# Fitting an antibody to a stress-response barrel protein

A lone phenylalanine sits on a strand of our target, beside a helical stretch of aliphatic side chains and histidines. The target is a stress-response A/B barrel domain-containing protein from Saprolegniaceae, and the binder is an antibody Fv. All structures and binding effects here are computed predictions, not laboratory measurements.

Target: MEHIVLFQFNPEVTPEAITAFGNSILALKEVVPGIIDMAFGEDLKVGHAQNFTHGLVARMESPEVLEAYLIHPDHVAVVKVLHEIVANFLAFDFLSSRDAPTRA

Starting design: VH: QVQLVQSGAEVKKPGSSVKVSCKASGYTFIFYGISWVRQAPGQGLEYLGIINPNDGKTNYNEKFKGRVTITADKSTSTAYMELSSLRSEDTAVYYCARAEVYFGVILDSFDVWGQGTMVTVSS VL: DVVMTQSPLSLPVTLGQPASISCRSSQSLLYDDYYTLLYWFQQRPGQSPRRLIYEVSNRASGVPDRFSGSGSGTDFTLKISRVEAEDVGVYYCMQSVEYPVTFGQGTKLEIK

Predicted structure:
Amino acid sequence: MEHIVLFQFNPEVTPEAITAFGNSILALKEVVPGIIDMAFGEDLKVGHAQNFTHGLVARMESPEVLEAYLIHPDHVAVVKVLHEIVANFLAFDFLSSRDAPTRA
Amino acid sequence: QVQLVQSGAEVKKPGSSVKVSCKASGYTFIFYGISWVRQAPGQGLEYLGIINPNDGKTNYNEKFKGRVTITADKSTSTAYMELSSLRSEDTAVYYCARAEVYFGVILDSFDVWGQGTMVTVSS
Amino acid sequence: DVVMTQSPLSLPVTLGQPASISCRSSQSLLYDDYYTLLYWFQQRPGQSPRRLIYEVSNRASGVPDRFSGSGSGTDFTLKISRVEAEDVGVYYCMQSVEYPVTFGQGTKLEIK
């Protein structure tokens, strides 16, 4: 399954604070079993990003892994920081569609 | 500074409804839930329910059997609690309180309270 | 519903002396192996409740260090190391592990 979050940071937030925030999210891959991959980065400004400037994509084995991730103390600590530095965010979660199996 | 400011005192007759407002300021309204708690004169605290303003989802104390309705208006950062079919035992001070809700779980709850709204139900 | 039982319900105390309030829950307040969702609130006369302690033992911002919380599972305690005149009021424990949120009956602290 796919966990997506888009962020708009408060104007006064420094690039260093954004980097530290992203690193704190990425560290969760090492402590929550069942996270396949995580990425955090700045929008490439192709268009249609509205006011969001950064994004997170996390691939997880199951909705149960997402639930464990969301309540994990380290994730709750990240959310507390988010509430102080983020002006707006959008979270979107879906079950991954599969291409036809070729190497099962 | 985080504040919750409630509407003024109300005097109501039995069988009527009351709607109390709770205006939030000093934080991003949709990041936190708003709960409602009441206190009858000389009595303890009683939970009524909670709303998540981000998606409008609510959870109510079943004791009130559908008499309570909690709503939120994102554009004004204001939550509302409406109690219908009022009885004399509904006479109480009604409080709103901020709560952190993480995917249906109330963590780090009730860090900020409103000033309270006295609702008096008398014939 | 989770029943929260406080003891004592009335607590006269001499200024400068310690005070202790017990709270017992009808079930464990441990959530998901990480959290014990037990809180303490203070309500001074004529005021709204104020959060003192969250998650058993963490003092809320601006709460003096003479307040401390402890306990686990179903048995919890709020302590005031030296009672001051401004500590007069009613103290409530609360759980949020299950809906509906429930409070203890309150403990009225008075200076004798």

Numbering runs sequentially along each chain. Binder residues are marked heavy or light, and all others belong to the target. Each round alters the parent sequence, the best design so far.

At the start, light Tyr31, Tyr34 and Tyr35 gather around the target's Ile71 to Pro73. The heavy CDR3 loop lies along the helical stretch, with heavy Glu100 and Asp108 forming salt bridges to the target's Lys80, while heavy Phe31 reaches Phe89 on the strand.

## Round 1: heavy F103W and light D32S

Problem: Heavy Phe103 rests on Leu70, and light Asp32 grazes Ile71. What follows from a larger ring and the loss of a charge?

Solution: Predicted affinity increases, and both changes are kept. Heavy Trp103 holds Leu70 and adds His75, while light Ser32 still only grazes Ile71. The broader ring is the likelier cause, though the changes are not tested separately.

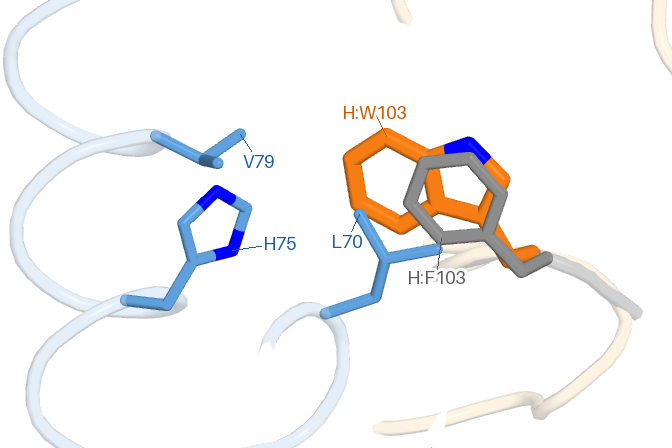
Heavy F103W beside Leu70, His75 and Val79, with the old side chain gray, the new one orange and target residues blue. Dashes in these pictures mark polar contacts in a single prediction; the text follows the consensus of the predictions, so the two can differ.

## Round 2: heavy V105I

Problem: Heavy Val105 has no lasting contact with the target. Does one more carbon matter?

Solution: Computed binding is about level, so the parent sequence stands. Heavy Ile105 just brushes Ile71, probably burying too little surface to count.

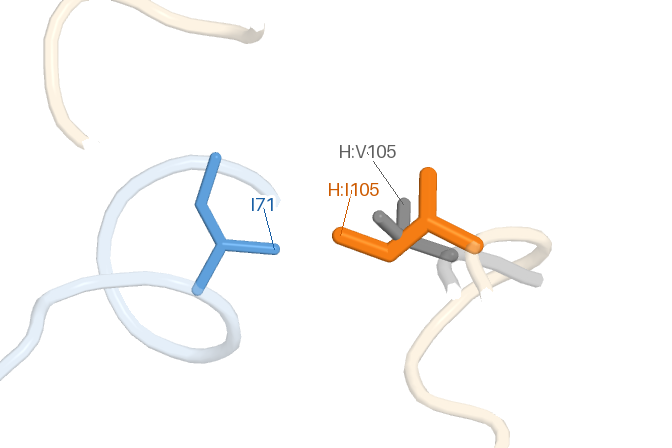
Heavy V105I near Ile71.

## Round 3: heavy I30R/G104S/L107F

Problem: Heavy Ile30 and Gly104 make no stable contact, and heavy Leu107 now only skims Val76. What do a charge, a hydroxyl and a ring bring?

Solution: The trio is predicted to improve binding and is carried forward. Heavy Arg30 hydrogen-bonds to Asn88, heavy Ser104 brushes Leu70, and heavy Phe107 brushes Ile71. Elsewhere, heavy Trp103 gains Val5 and Phe89, and heavy Tyr102 meets Lys80, which loses its salt bridge to heavy Asp108. The new bond and wider packing may outweigh that loss, but no single change can take the credit.

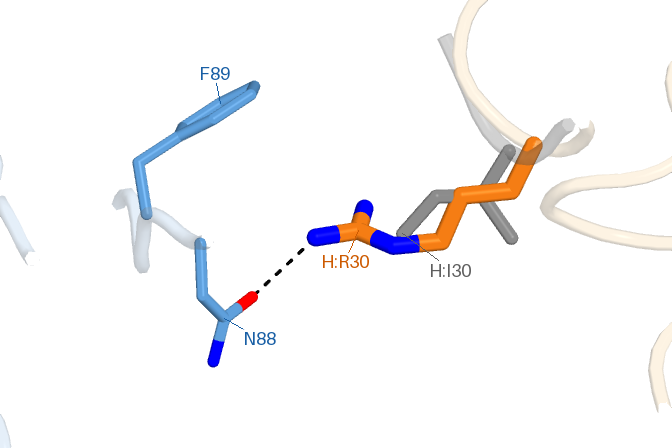
Heavy I30R with Asn88 and Phe89.

## Round 4: heavy K57I

Problem: Heavy Lys57, in CDR2, does not engage the target. Would a hydrophobic side chain?

Solution: Predicted affinity hardly moves, and the lysine stays. The isoleucine finds no partner either, apparently being out of reach.

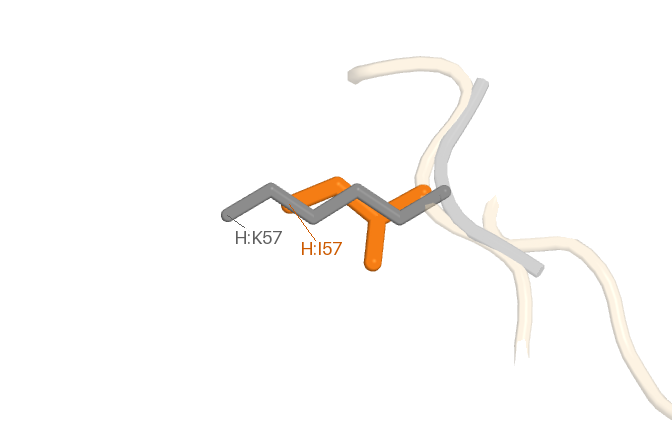
Heavy K57I, with no target residue close enough to draw.

## Round 5: heavy W103D and light V97L/V101P

Problem: Heavy Trp103 lies against Val5, Leu70, His75, Phe89 and Ala91, while light Val97 and Val101 lack steady contacts. How does the design take these replacements?

Solution: Computed binding goes down, and all three are dropped. Heavy Asp103 retains only Leu70, and the new light residues stay clear of the target, though heavy Phe31 picks up Val86. A short, charged group in a largely nonpolar pocket is the natural suspect, but the light changes could also contribute.

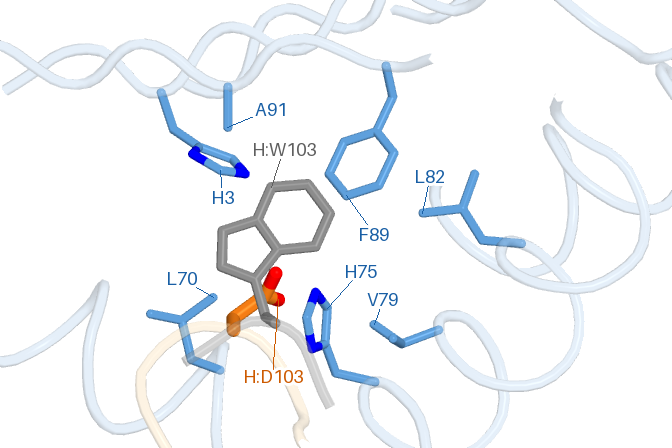
Heavy W103D among His3, Leu70, His75, Val79, Leu82, Phe89 and Ala91.

## Round 6: light Y34G

Problem: Light Tyr34 covers Ile71, His72 and Pro73. What happens without its side chain?

Solution: Predicted affinity decreases sharply, so the tyrosine remains. The antibody can no longer be placed reliably on the target, leaving no contacts to interpret. Glycine may both remove packing and loosen the light CDR1 loop.

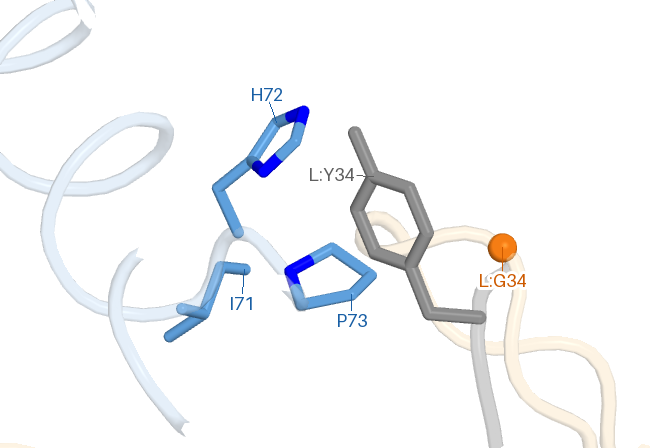
Light Y34G beside Ile71, His72 and Pro73.

## Round 7: heavy V105F

Problem: In the present parent sequence, heavy Val105 leans on Ile71. How does an aromatic ring fare there?

Solution: Computed binding goes up, and the change is adopted. Heavy Phe105 spans Leu70 and Ile71, and heavy Phe31 gains Val86. The ring plausibly covers more of this hydrophobic patch than a smaller, branched side chain can.

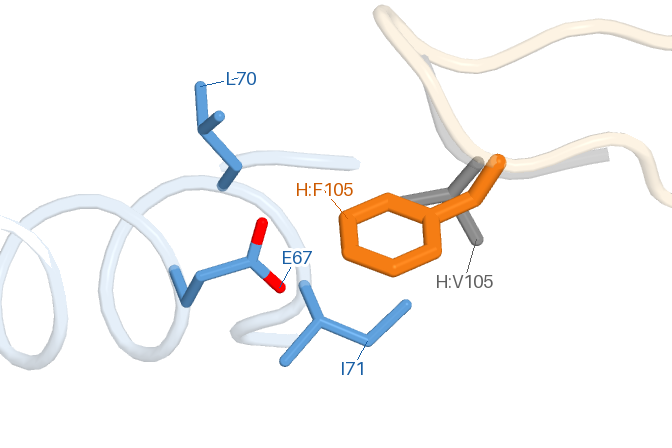
Heavy V105F with Glu67, Leu70 and Ile71.

## Round 8: heavy W103D/F105I and light Y34T

Problem: Heavy Trp103 fills the pocket between helix and strands, heavy Phe105 covers Leu70 and Ile71, and light Tyr34 spans Ile71 to Pro73. Can smaller residues stand in?

Solution: The combination is predicted to impair binding severely and is discarded. Heavy Asp103 keeps only Leu70, heavy Ile105 only Ile71, and light Thr34 only Pro73. Thinner packing probably explains the fall, though the shares need not be equal.

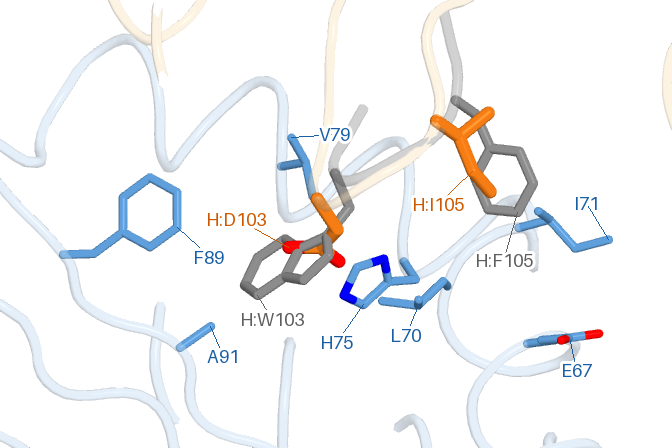
Heavy W103D/F105I with Glu67, Leu70, Ile71, His75, Val79, Phe89 and Ala91.

## Round 9: heavy Y102N and light Y35S

Problem: Heavy Tyr102 lies across Val76, Val79 and Lys80. Light Tyr35 sits against Ile71 and Pro73 and hydrogen-bonds to the Ile71 backbone. What if both become small and polar?

Solution: Computed binding goes down steeply, and neither change is kept. No trustworthy bound arrangement emerges. Asparagine and serine can form hydrogen bonds but presumably lack the reach and surface of tyrosine. Their separate effects are unknown.

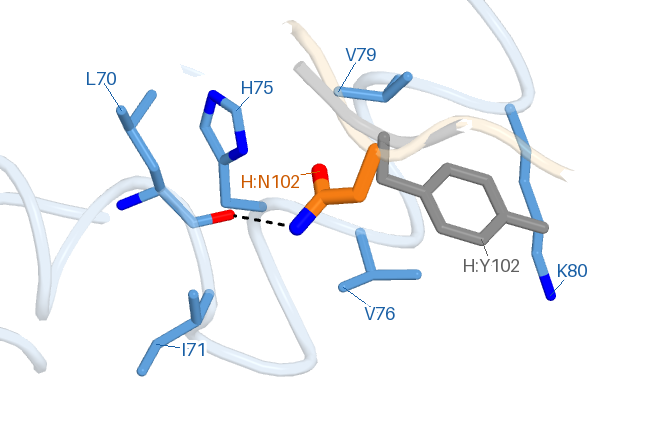
Heavy Y102N with Leu70, Ile71, His75, Val76, Val79 and Lys80.

## Round 10: heavy S104F/F105A and light Y31S

Problem: Heavy Ser104 skims Leu70, heavy Phe105 presses on Leu70 and Ile71, and light Tyr31 grazes Ile71. Can the heavy ring move one position while the light ring goes?

Solution: Predicted affinity decreases greatly, leaving the parent sequence in place. Heavy Phe104 does settle on Leu70, but heavy Ala105 and light Ser31 lose touch with the target. The new ring seems unable to make up for the lost cover on Ile71.

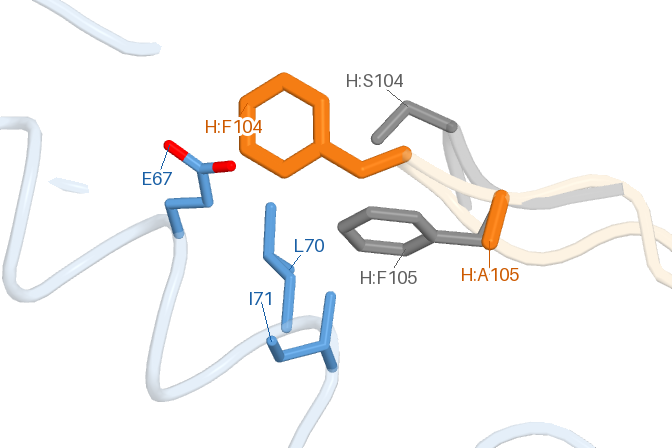
Heavy S104F/F105A near Glu67, Leu70 and Ile71.

## Round 11: heavy W103G

Problem: Heavy Trp103 contacts Val5, Leu70, His75, Phe89 and Ala91. What does removing this side chain alone do?

Solution: It is predicted to impair binding, so the tryptophan stays. Heavy Gly103 holds nothing steadily, although light Tyr31 settles against Ile71. The vacated pocket is the likely cost, perhaps along with a floppier loop.

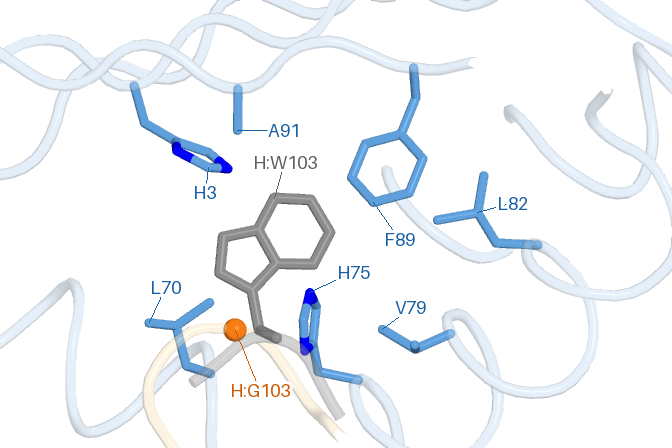
Heavy W103G among His3, Leu70, His75, Val79, Leu82, Phe89 and Ala91.

## Round 12: heavy F31I/W103F/F107M

Problem: Heavy Phe31 meets His83, Val86 and Phe89, heavy Trp103 occupies its pocket, and heavy Phe107 rests on Ile71. Will other hydrophobic residues serve?

Solution: Computed binding goes down a long way, and the set is rejected. Heavy Ile31 loses Val86, and heavy Met107 disengages. Heavy Phe105 trades Leu70 for Val76, and heavy Tyr102 gains His83. Heavy Phe103 keeps the pocket contacts and even adds Val79. The losses around the pocket may matter, but the contacts do not fully explain so large a drop.

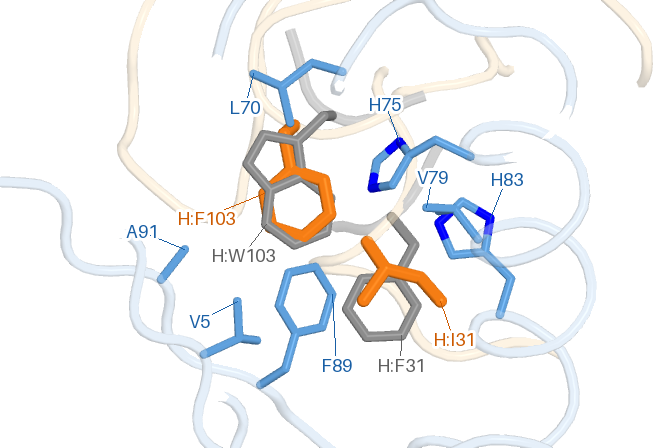
Heavy F31I/W103F with Val5, Leu70, His75, Val79, His83, Phe89 and Ala91.

## Round 13: heavy Y102D

Problem: Heavy Tyr102 lies on Val76, Val79 and Lys80. How does an acid fare near that lysine?

Solution: Predicted affinity decreases markedly, and the tyrosine is retained. Heavy Asp102 touches only Val76 and forms no salt bridge. This surface seems to call for a broad ring over the valines and the lysine's hydrocarbon stem.

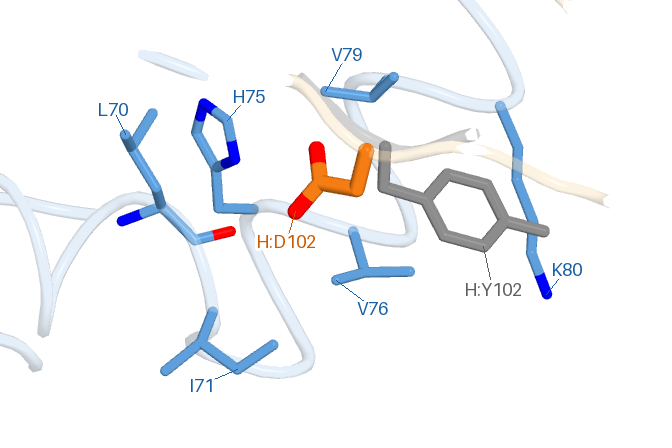
Heavy Y102D with Leu70, Ile71, His75, Val76, Val79 and Lys80.

## Round 14: heavy S104T

Problem: Heavy Ser104 makes glancing contact with Leu70. What does an added methyl group do?

Solution: Computed binding is essentially unchanged, and the serine stays. The threonine meets Leu70 just as faintly, which suggests a position on the rim of the interface.

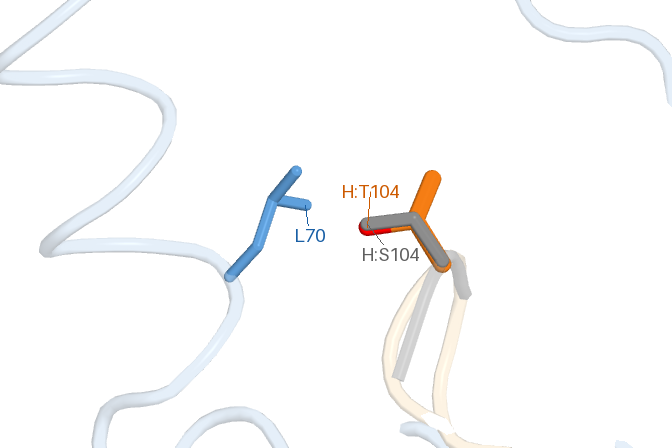
Heavy S104T near Leu70.

## Round 15: light Y34T

Problem: Light Tyr34 lies over Ile71, His72 and Pro73. What happens when threonine is the only change?

Solution: Predicted affinity holds about steady, and the parent sequence is kept. Light Thr34 contacts only Pro73. Since glycine is costly here and threonine is not, the Pro73 contact or a less flexible backbone may be enough. This also points toward the heavy changes as the trouble in round 8.

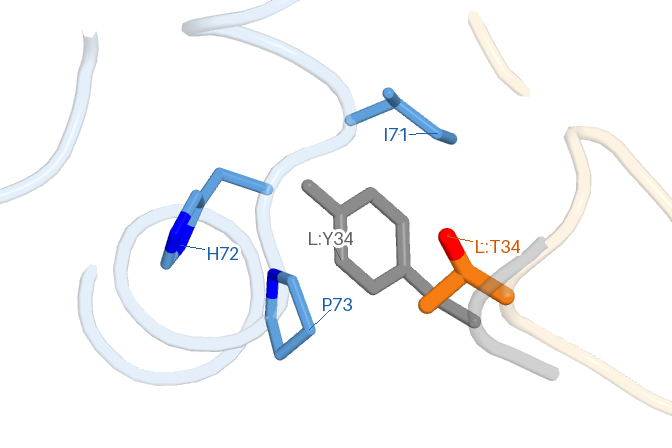
Light Y34T beside Ile71, His72 and Pro73.

## Round 16: heavy R30T/F31N

Problem: Heavy Arg30 hydrogen-bonds to Asn88, and heavy Phe31 nestles against His83, Val86 and Phe89. Do shorter polar residues suit this edge?

Solution: The pair is predicted to impair binding and is set aside. Heavy Thr30 loses the hydrogen bond, and heavy Asn31 keeps only His83. A weaker hold on the strand is a plausible cause, through either change or both.

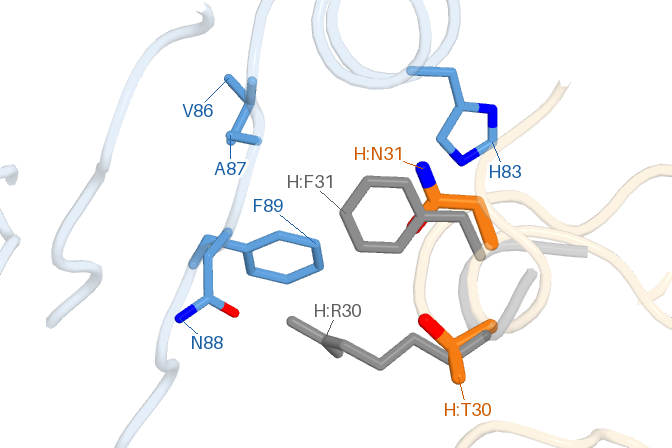
Heavy R30T/F31N with His83, Val86, Ala87, Asn88 and Phe89.

## What this target wants from a binder

The best design comes from round 7. It carries heavy I30R/F103W/G104S/V105F/L107F and light D32S, with a confidently modelled interface and computed binding far above that of the start.

Final design: VH: QVQLVQSGAEVKKPGSSVKVSCKASGYTFRFYGISWVRQAPGQGLEYLGIINPNDGKTNYNEKFKGRVTITADKSTSTAYMELSSLRSEDTAVYYCARAEVYWSFIFDSFDVWGQGTMVTVSS VL: DVVMTQSPLSLPVTLGQPASISCRSSQSLLYSDYYTLLYWFQQRPGQSPRRLIYEVSNRASGVPDRFSGSGSGTDFTLKISRVEAEDVGVYYCMQSVEYPVTFGQGTKLEIK

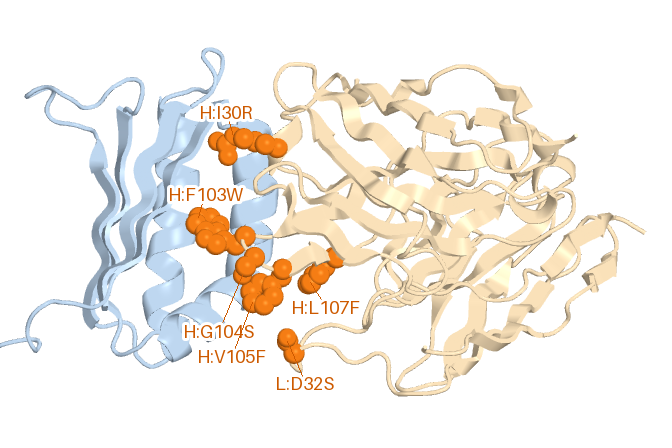
The final complex, with the target pale blue, the binder pale orange and side chains that differ from the start as orange spheres.

The predictions favor an aromatic heavy CDR3. Heavy Trp103 fills the pocket of Val5, Leu70, His75, Phe89 and Ala91, heavy Tyr102 covers Val76, Val79 and Lys80, and heavy Phe105 spans Leu70 and Ile71. Single changes support each of these.

On the less direct evidence of combined changes, they also favor heavy Arg30 reaching Asn88, heavy Phe31 beside Phe89, heavy Phe107 on Ile71, and light Tyr35 bonded to the Ile71 backbone. Light position 34 accepts tyrosine or threonine against Pro73, heavy 104 takes serine or threonine, and heavy 57 takes lysine or isoleucine.

The predictions argue against aspartate at heavy 102 and probably heavy 103, against glycine at heavy 103 or light 34, and against trading away several interface rings at once, even for other hydrophobic residues.